# Shaping a minibinder for an alphaproteobacterial protein

Our target is a protein of unassigned function from Alphaproteobacteria, or possibly one domain of it.

Target sequence: MAIRATAKPDDWKRLPFAAMSPIPYRAAFDPAQFAELAKGLRPEVMEDKWFIYLDGLDLCFHRSWTGLGVYRVGFERHGETYRVVSALCAEPMLATHGAEYQARCLDFLVENLLLGGSKPFPRPADVAESAPGAFQHGFSGSGYREVPVVRRPWWTFWR

The site brings together helical residues (Pro92, Met93, Ala134, Phe135, His137, Gly138), strand residues (Arg63, Ala90) and loops that include Leu15, Ala18, Ala19, Lys49, Trp65, Thr66, Leu68 and Ser130. Every structure and binding outcome here comes from computational prediction, with nothing measured.

Our starting binder has 64 residues: QFSSESPEFRQAEKKMIVIIAEPLLRILNKILEALEKSGGSKDAIEFVKDMILAVMNLKLQNSQ

Folding the sequences together gives this model.
């Protein structure tokens, strides 16, 4: 049986969550979907950038290289529905891109990494020179076209 | 015996971490800028970004 093993909090390096702020991530899942979310993700190779595990009803997302806690998503069960009741993002992440973009990145991780979806990577299409991180994108040089590829490394989430 | 769990030792440790974090962040940001300008590898750029975020978080953790 090729059943995906459930990641446990001590399976990989993780740092304690520190300063976190809310982001506007909303979602609801049926019990079968939540059972898939609860499996999380254990890194297998160096290119795997996320360690994800369920701790109680909190789905926790850490960068695999450093153990940095980036997202913490709290659930409540209401009947046959698991609803996101809180979504927190590490404050240093919010300095690079705003809360709306972080929520879209979190949705991408949940849908694609945990539920096997094929959502496109959220582009910083709203990158303006006044937005956090806009100057970094302005360095990328003229003429180079950034196009989503089939096998994107995790690091493209920030660009 | 002075233990690593004493309040005085832990406060001194926190101060040291914050003091070291500031110049480290300046160096890491300069490294990131150089990598982006020179077209450095995307893996190297993302590694430096991860390091910056981890140091910023550590600084916040120890500033309280």
């Amino acid at each position: 049986m090729a059943i995906r093993a459930t990641a446990k909090p001590d399976d990989w390096k993780r740092l304690p969550f520190a300063a976190m702020s809310p982001i506007p991530y909303r979602a609801a899942f049926d019990p079968a979907q939540f059972a898939e979310l609860a499996k999380g993700l254990r890194p297998e190779v160096m290119e795997d950038k996320w360690f994800i595990y369920l701790d109680g009803l909190d789905l926790c997302f850490h960068r695999s290289w450093t153990g940095l806690g980036v997202y913490r998503v709290g659930f409540e069960r209401h009947g046959e529905t698991y609803r996101v009741v809180s979504a927190l993002c590490a404050e240093p992440m919010l300095a690079t891109h705003g809360a709306e973009y972080q929520a879209r990145c979190l949705d991408f991780l949940v849908e694609n990494l945990l539920l096997g979806g094929s959502k496109p990577f959220p582009r910083p299409a709203d990158v303006a020179e006044s937005a956090p991180g806009a100057f970094q994108h302005g360095f990328s040089g003229s003429g180079y076209r950034e196009v989503p590829v089939v096998r994107r490394p995790w690091w493209t989430f920030w660009r | 015996q002075f233990s690593s769990e004493s309040p005085e030792f832990r406060q001194a440790e926190k101060k040291m971490i914050v003091i070291i974090a500031e110049p480290l962040l300046r160096i890491l940001n300069k490294i990131l800028e150089a990598l982006e300008k020179s077209g450095g590898s995307k893996d190297a750029i993302e590694f430096v970004k991860d390091m910056i975020l981890a140091v910023m978080n550590l600084k916040l953790q120890n500033s309280q």

The model cannot place it on the target with confidence. We compare each mutant with the reference, meaning the best design so far, and all changes are to the binder.

## Mutant 1

We change Pro23 to Val, Lys42 to Ser, Asp43 to Asn and Glu46 to Ser. The mutant comes out ahead in the prediction and becomes the reference.

A pose emerges. On the binder's second helix, Ser46 rests against the target's Trp65, Ser42 grazes Ala134, and Asn43 brushes Glu47, Lys49 and Trp65. Val23, in the first helix, makes no lasting contact. Shedding charged side chains may ease the approach, while losing proline may steady the first helix, but we cannot separate these effects.

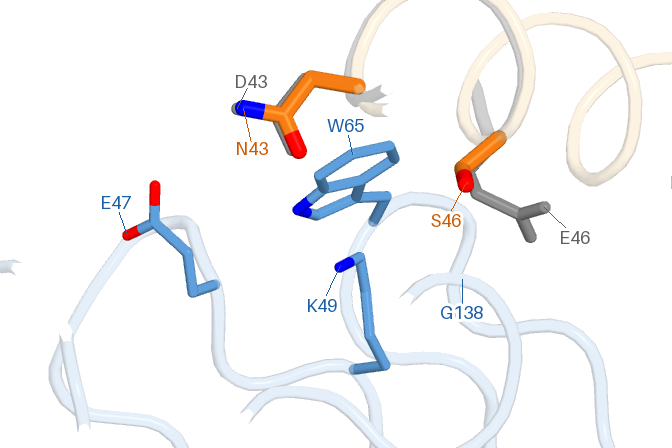
Asp43 to Asn and Glu46 to Ser near Glu47, Lys49 and Trp65, with the old binder overlaid on the new pose, old side chains gray, new ones orange and target residues blue. Here and below, any dashes link polar atoms that lie close in one sampled model; the discussion ignores those that don't recur across predictions.

## Mutant 2

Next, Leu53 to Ile, in the second helix. Predicted affinity falls sharply.

Leu53 sits against the target's Pro92 and Met93; with isoleucine, the binder has no reliable pose. Both residues are hydrophobic and equal in size, so the contacts do little to explain this. Perhaps this reference is sensitive to small shifts in shape.

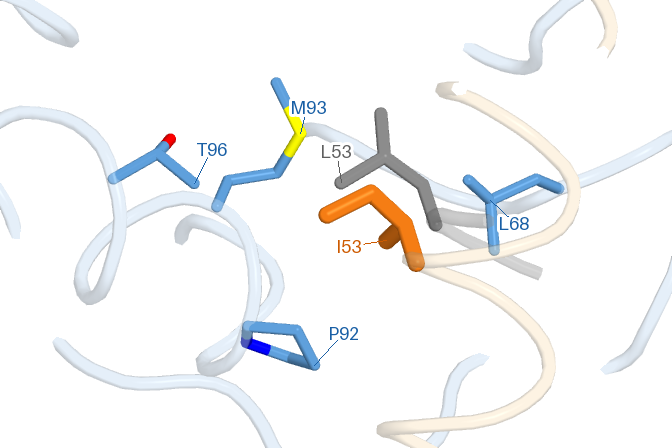
Leu53 to Ile beside the target's Leu68, Pro92 and Met93.

## Mutant 3

We combine Phe47 to Tyr, Lys49 to Phe, Asp50 to Tyr and Leu60 to Arg. By the model, this mutant is far less likely to bind.

In the reference, Phe47 lies against the target's Trp65, the binder's Lys49 skims Phe135, Asp50 forms a salt bridge with Arg63, and Leu60 covers Pro92. Now the pose is uncertain. Tyrosine cannot supply the charge for that bridge, which is one plausible cause among several.

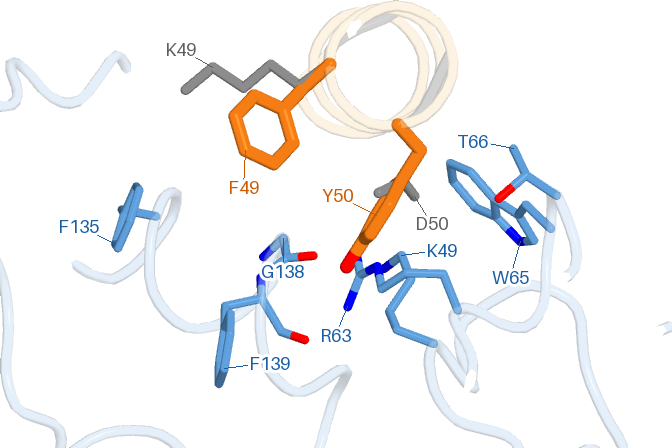
Asp50 to Tyr and Lys49 to Phe, overlaid on the reference pose near the target's Arg63, Thr66 and Phe135.

## Mutant 4

Now Phe47 to Trp, Leu53 to Ala and Asn57 to Asp. We expect a much weaker binder.

The original residues meet the target's Trp65, Pro92, Met93 and Leu68, and the mutant finds no dependable placement. Alanine offers less hydrophobic surface, and aspartate brings charge to a nonpolar patch. Either could hurt, as could the larger ring.

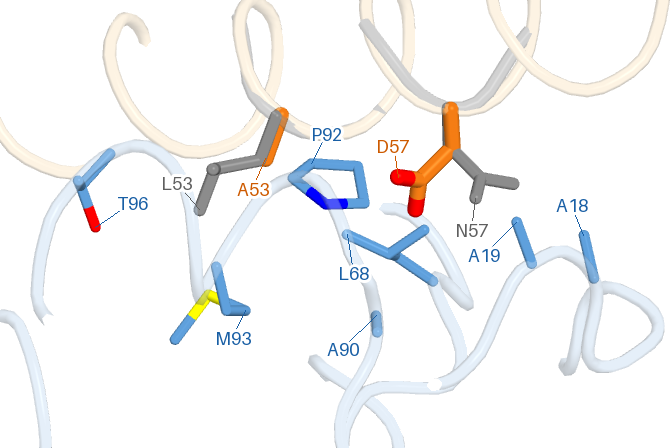
Asn57 to Asp and Leu53 to Ala, overlaid on the reference pose near the target's Leu68, Pro92 and Met93.

## Mutant 5

Take Asn43 to Glu, Ser46 to Ile, Asp50 to Gly and Leu60 to Arg. This set is predicted to be very harmful.

Confidence in the pose disappears. Two side chains beside the target's Trp65 grow, the leucine on Pro92 becomes charged, and Arg63 loses its partner. Glycine also tends to destabilize helices, so we have several suspects.

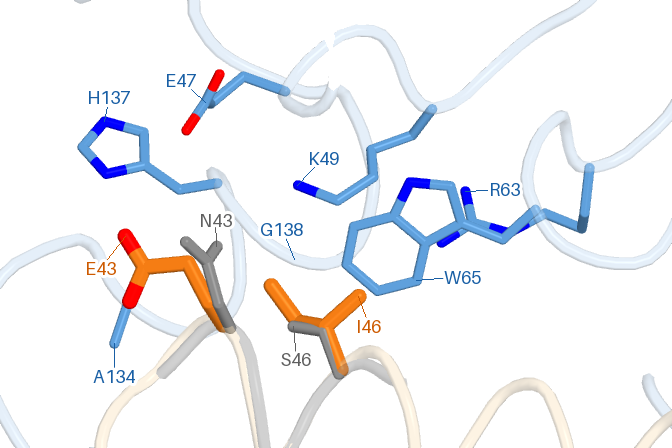
Asn43 to Glu and Ser46 to Ile, overlaid on the reference pose near the target's Lys49, Trp65 and Gly138.

## Mutant 6

We change Gly40 to Ala, Leu53 to Ile and Asn57 to Leu. Predicted affinity rises, and we carry all three forward.

Loop residue 40, which only brushed the target's Ser130, now hydrogen bonds to it through the backbone. Ile53 keeps Pro92 and Met93 and adds Leu68. Leu57 keeps Pro92 and trades Leu68 for Ala18 and Ala19, nonpolar neighbours that should suit leucine. Elsewhere, the binder's Ser42 and Asn43 gain hydrogen bonds to the target's His137 and Lys49 respectively, while its Gln61 leaves Ala18.

Notice that Ile53 fared badly alone in the prediction. Its effect apparently depends on the accompanying changes.

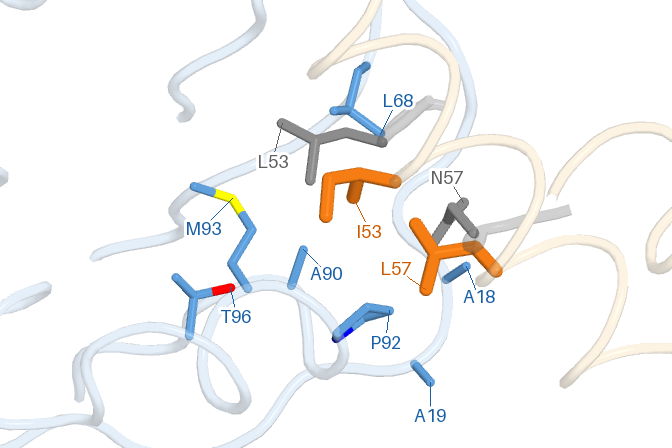
Asn57 to Leu and Leu53 to Ile among the target's Ala18, Ala19, Leu68, Pro92 and Met93.

## Mutant 7

Here is Asp50 to Ala, alone. It comes out far behind in the prediction.

Asp50 nestles against the target's Thr66 and pairs with Arg63. Alanine leaves the binder without a convincing pose. Since alanine is comfortable in helices, the missing carboxylate is the likely explanation.

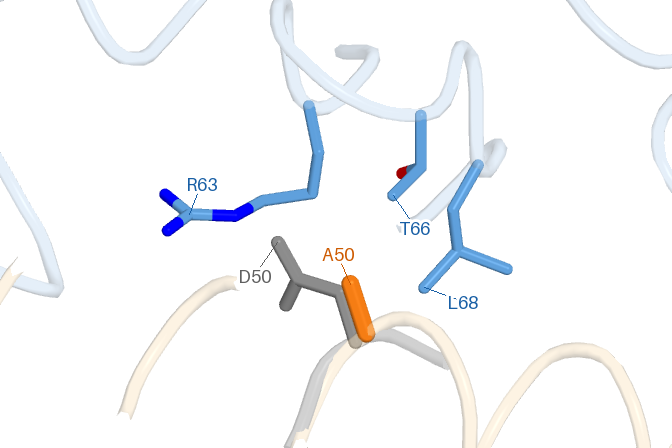
Asp50 to Ala, overlaid on the reference pose beside the target's Arg63, Thr66 and Leu68.

## Mutant 8

We try Gly39 to Asn, Ser42 to His and Asp50 to Ala. This is expected to be a far weaker binder.

Gly39 lies near the target's Ser130, and Ser42 touches Ala134 and hydrogen bonds to His137. The pose again dissolves. Removing Asp50 is enough for that, so we learn only that the other changes fail to compensate.

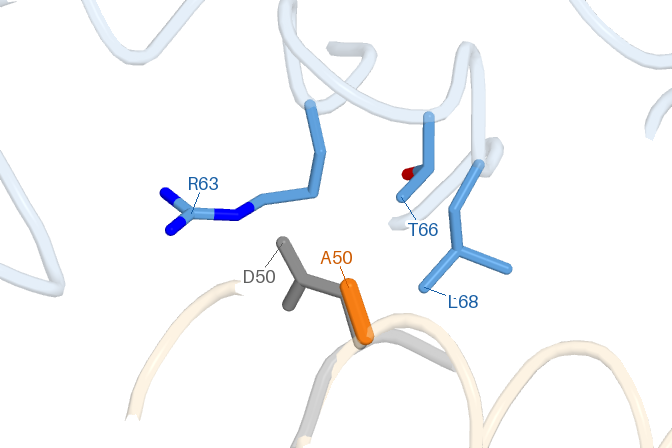
Asp50 to Ala in this combination, overlaid on the reference pose near the target's Arg63 and Thr66.

## Mutant 9

Consider Asn43 to Asp, Phe47 to Ala, Lys49 to Glu and Asp50 to Ser. Predicted affinity drops steeply.

The model cannot settle on a pose. Alanine removes the ring lying on the target's Trp65 and Thr66, and serine removes the charge facing Arg63. The new acids at binder positions 43 and 49 evidently cannot make up for it.

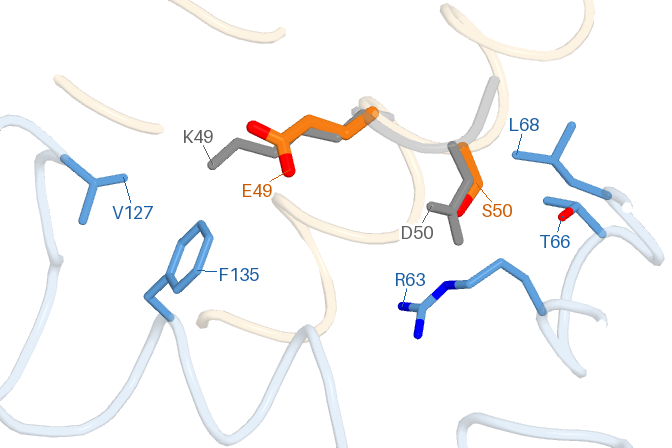
Lys49 to Glu and Asp50 to Ser, overlaid on the reference pose near the target's Arg63, Val127 and Phe135.

## Mutant 10

Now Asn43 to Gln. The change is predicted to be harmful.

Glutamine still leans on the target's Trp65 but loses the hydrogen bond to its Lys49. The extra methylene probably carries the amide out of position.

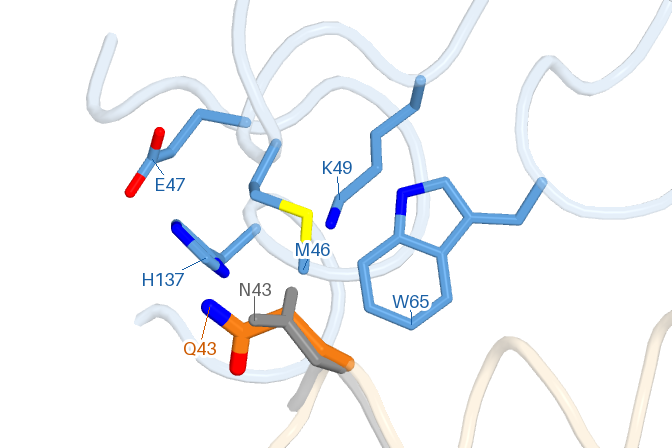
Asn43 to Gln beside the target's Lys49, Trp65 and His137.

## Mutant 11

We group Ser46 to Asp, Leu57 to Ser and Leu60 to Ala. Binding becomes much less likely, by the model.

Ser46 now sits against the target's Gly138, where aspartate may be crowded. Leu57 covers Ala18, Ala19 and Pro92, with Leu60 at the edge, and shortening both strips away hydrophobic surface. No trustworthy pose remains.

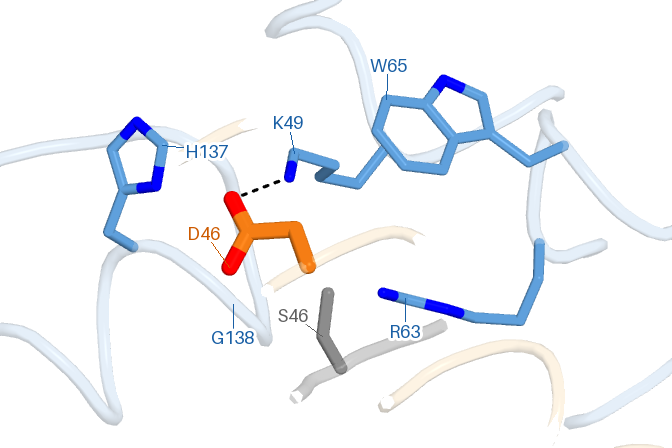
Ser46 to Asp near the target's Arg63, Trp65 and Gly138.

## Mutant 12

Next, Ile53 to Phe. The prediction puts it far behind the reference.

Isoleucine fits among the target's Leu68, Pro92 and Met93, whereas phenylalanine yields no secure placement. The ring is probably too bulky, so hydrophobicity alone seems insufficient.

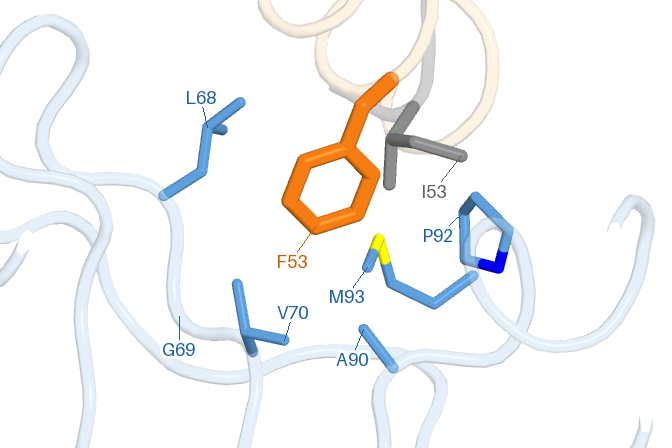
Ile53 to Phe among the target's Leu68, Pro92 and Met93.

## Mutant 13

We try Asn43 to Asp by itself. It is predicted to be harmless, with no clear gain, and we keep asparagine.

Aspartate stays on the target's Trp65, turns the hydrogen bond with its Lys49 into a salt bridge, and hydrogen bonds to His137. The binder's Asp50 reaches Leu68, while Ser42 loses packing against His137. Alongside glutamine, this suggests that length matters more than charge here.

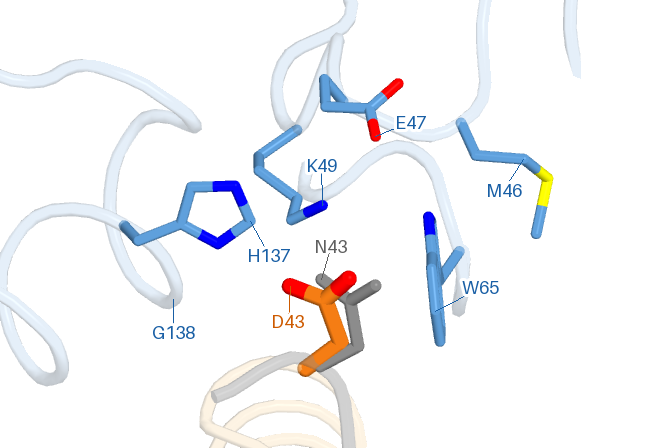
Asn43 to Asp beside the target's Lys49, Trp65 and His137.

## Mutant 14

Take Ser42 to Gly, Ser46 to Thr, Phe47 to Thr and Leu57 to Gly. We expect much weaker binding.

These positions meet the target's His137, Gly138, Trp65 and Pro92, respectively. With a hydroxyl and two large hydrophobic groups gone, and two glycines perhaps loosening the helix, the pose becomes unreliable. No single change can be blamed.

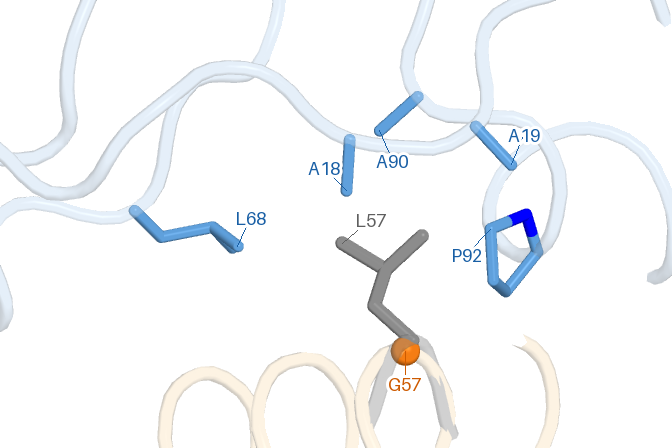
Leu57 to Gly, overlaid on the reference pose near the target's Ala18, Ala19 and Pro92.

## Mutant 15

Now Ala54 to Ile. This is predicted to be helpful, and it joins the reference.

Alanine only just reaches the target's Leu68. Isoleucine packs against Leu15, Thr66 and Leu68, apparently filling unused hydrophobic space. The binder's Asp50 also gains a hydrogen bond to Thr66 and contact with Leu68. One change accounts for this gain, perhaps partly by seating its neighbour better.

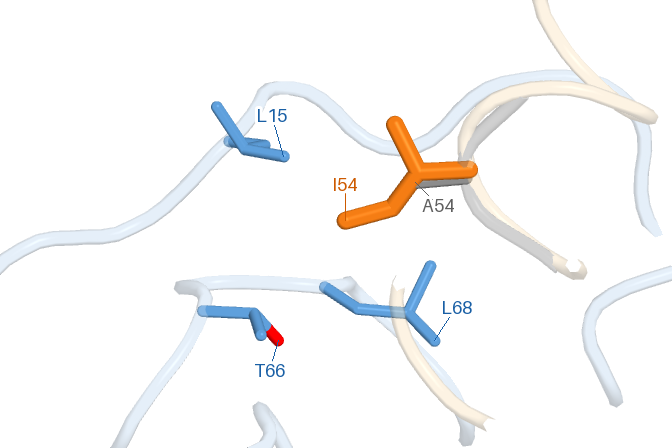
Ala54 to Ile beside the target's Leu15, Thr66 and Leu68.

## Mutant 16

In the first helix, we change Glu36 to Ile. Predicted affinity is about the same, so the reference stays.

Glutamate has no persistent partner, while isoleucine touches the target's Ala128 and Glu129. This peripheral contact may be too exposed to contribute much.

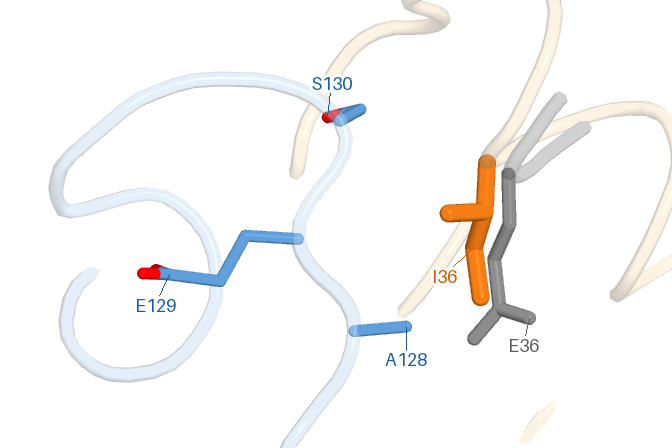
Glu36 to Ile near the target's Ala128, Glu129 and Ser130.

## Mutant 17

We combine Gly39 to Val, Asp50 to Tyr and Met51 to Gln. Together they are predicted to be severely harmful.

Gly39 and Met51 merely skim the target's Ser130 and Thr66, but Asp50 bonds to both Arg63 and Thr66. Its replacement is the leading suspect for the lost pose, though valine could also strain the loop.

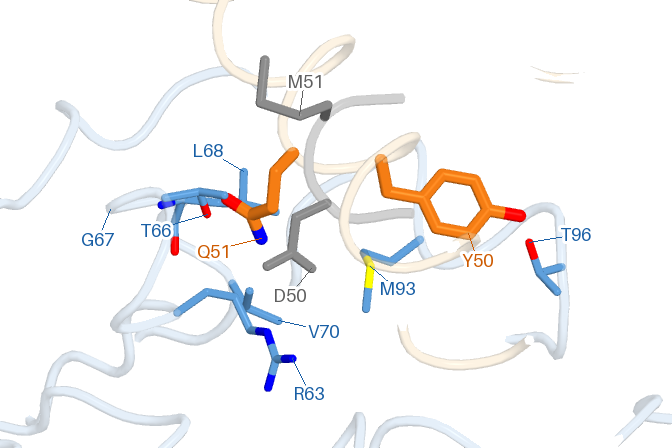
Asp50 to Tyr and Met51 to Gln, overlaid on the reference pose near the target's Arg63, Thr66 and Leu68.

## Mutant 18

Consider Asn43 to Ala, Phe47 to Tyr, Lys49 to Glu and Leu57 to His. This mutant trails badly in the prediction.

There is no firm pose. Alanine cannot keep the hydrogen bond to the target's Lys49, and histidine brings a polar ring to Ala18, Ala19 and Pro92. Both could matter, and the other two changes remain untested alone.

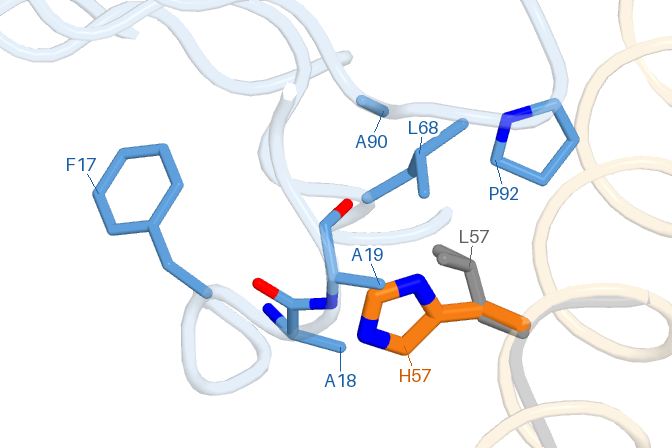
Leu57 to His, overlaid on the reference pose near the target's Ala18, Ala19 and Pro92.

## Mutant 19

We change Gln11 to Lys, Ile19 to Lys and Met51 to Leu. The prediction is essentially level, and we keep the reference.

Positions 11 and 19, in the first helix, make no sustained target contact before or after. Leu51 grazes the target's Thr66 just as methionine does, so the interface seems little affected.

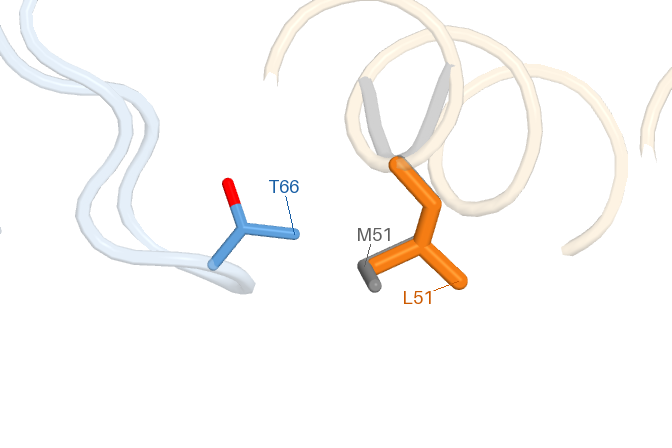
Met51 to Leu beside the target's Thr66.

## What this target wants

The best design is mutant 15, which carries the changes from mutants 1 and 6 plus Ile54. It comes out far ahead of the start in the prediction, with a confidently modelled interface.

Final sequence: QFSSESPEFRQAEKKMIVIIAEVLLRILNKILEALEKSGASSNAISFVKDMIIIVMLLKLQNSQ

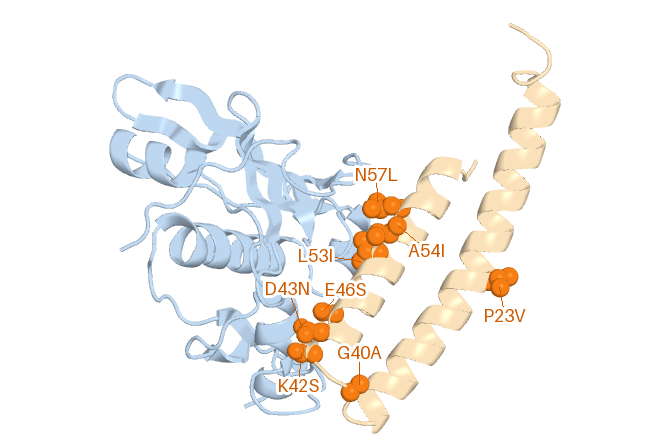
The final complex, with the target pale blue, the binder pale orange and side chains that differ from the start as orange spheres.

The predictions favor an interface carried by the binder's second helix. They favor aspartate at position 50, facing the target's Arg63 and Thr66; every mutant that replaces it loses the pose.

Further along, they favor aliphatic side chains: Ile53 against Leu68, Pro92 and Met93, Ile54 against Leu15, Thr66 and Leu68, and Leu57 against Ala18, Ala19 and Pro92. The binder's Met56 and Leu60 also cover Pro92.

Toward the helix's start, they favor asparagine or aspartate at 43, reaching the target's Lys49. The best design also has serines at 42 and 46, meeting His137 and Gly138, Phe47 on Trp65 and Thr66, and the Ala40 backbone bonded to Ser130, although none of these is tested alone.

The predictions argue against removing the acid at 50, lengthening 43 to glutamine or placing phenylalanine at 53. Less certainly, since the evidence comes from combinations, they discourage small or polar residues at 57 and replacing Phe47.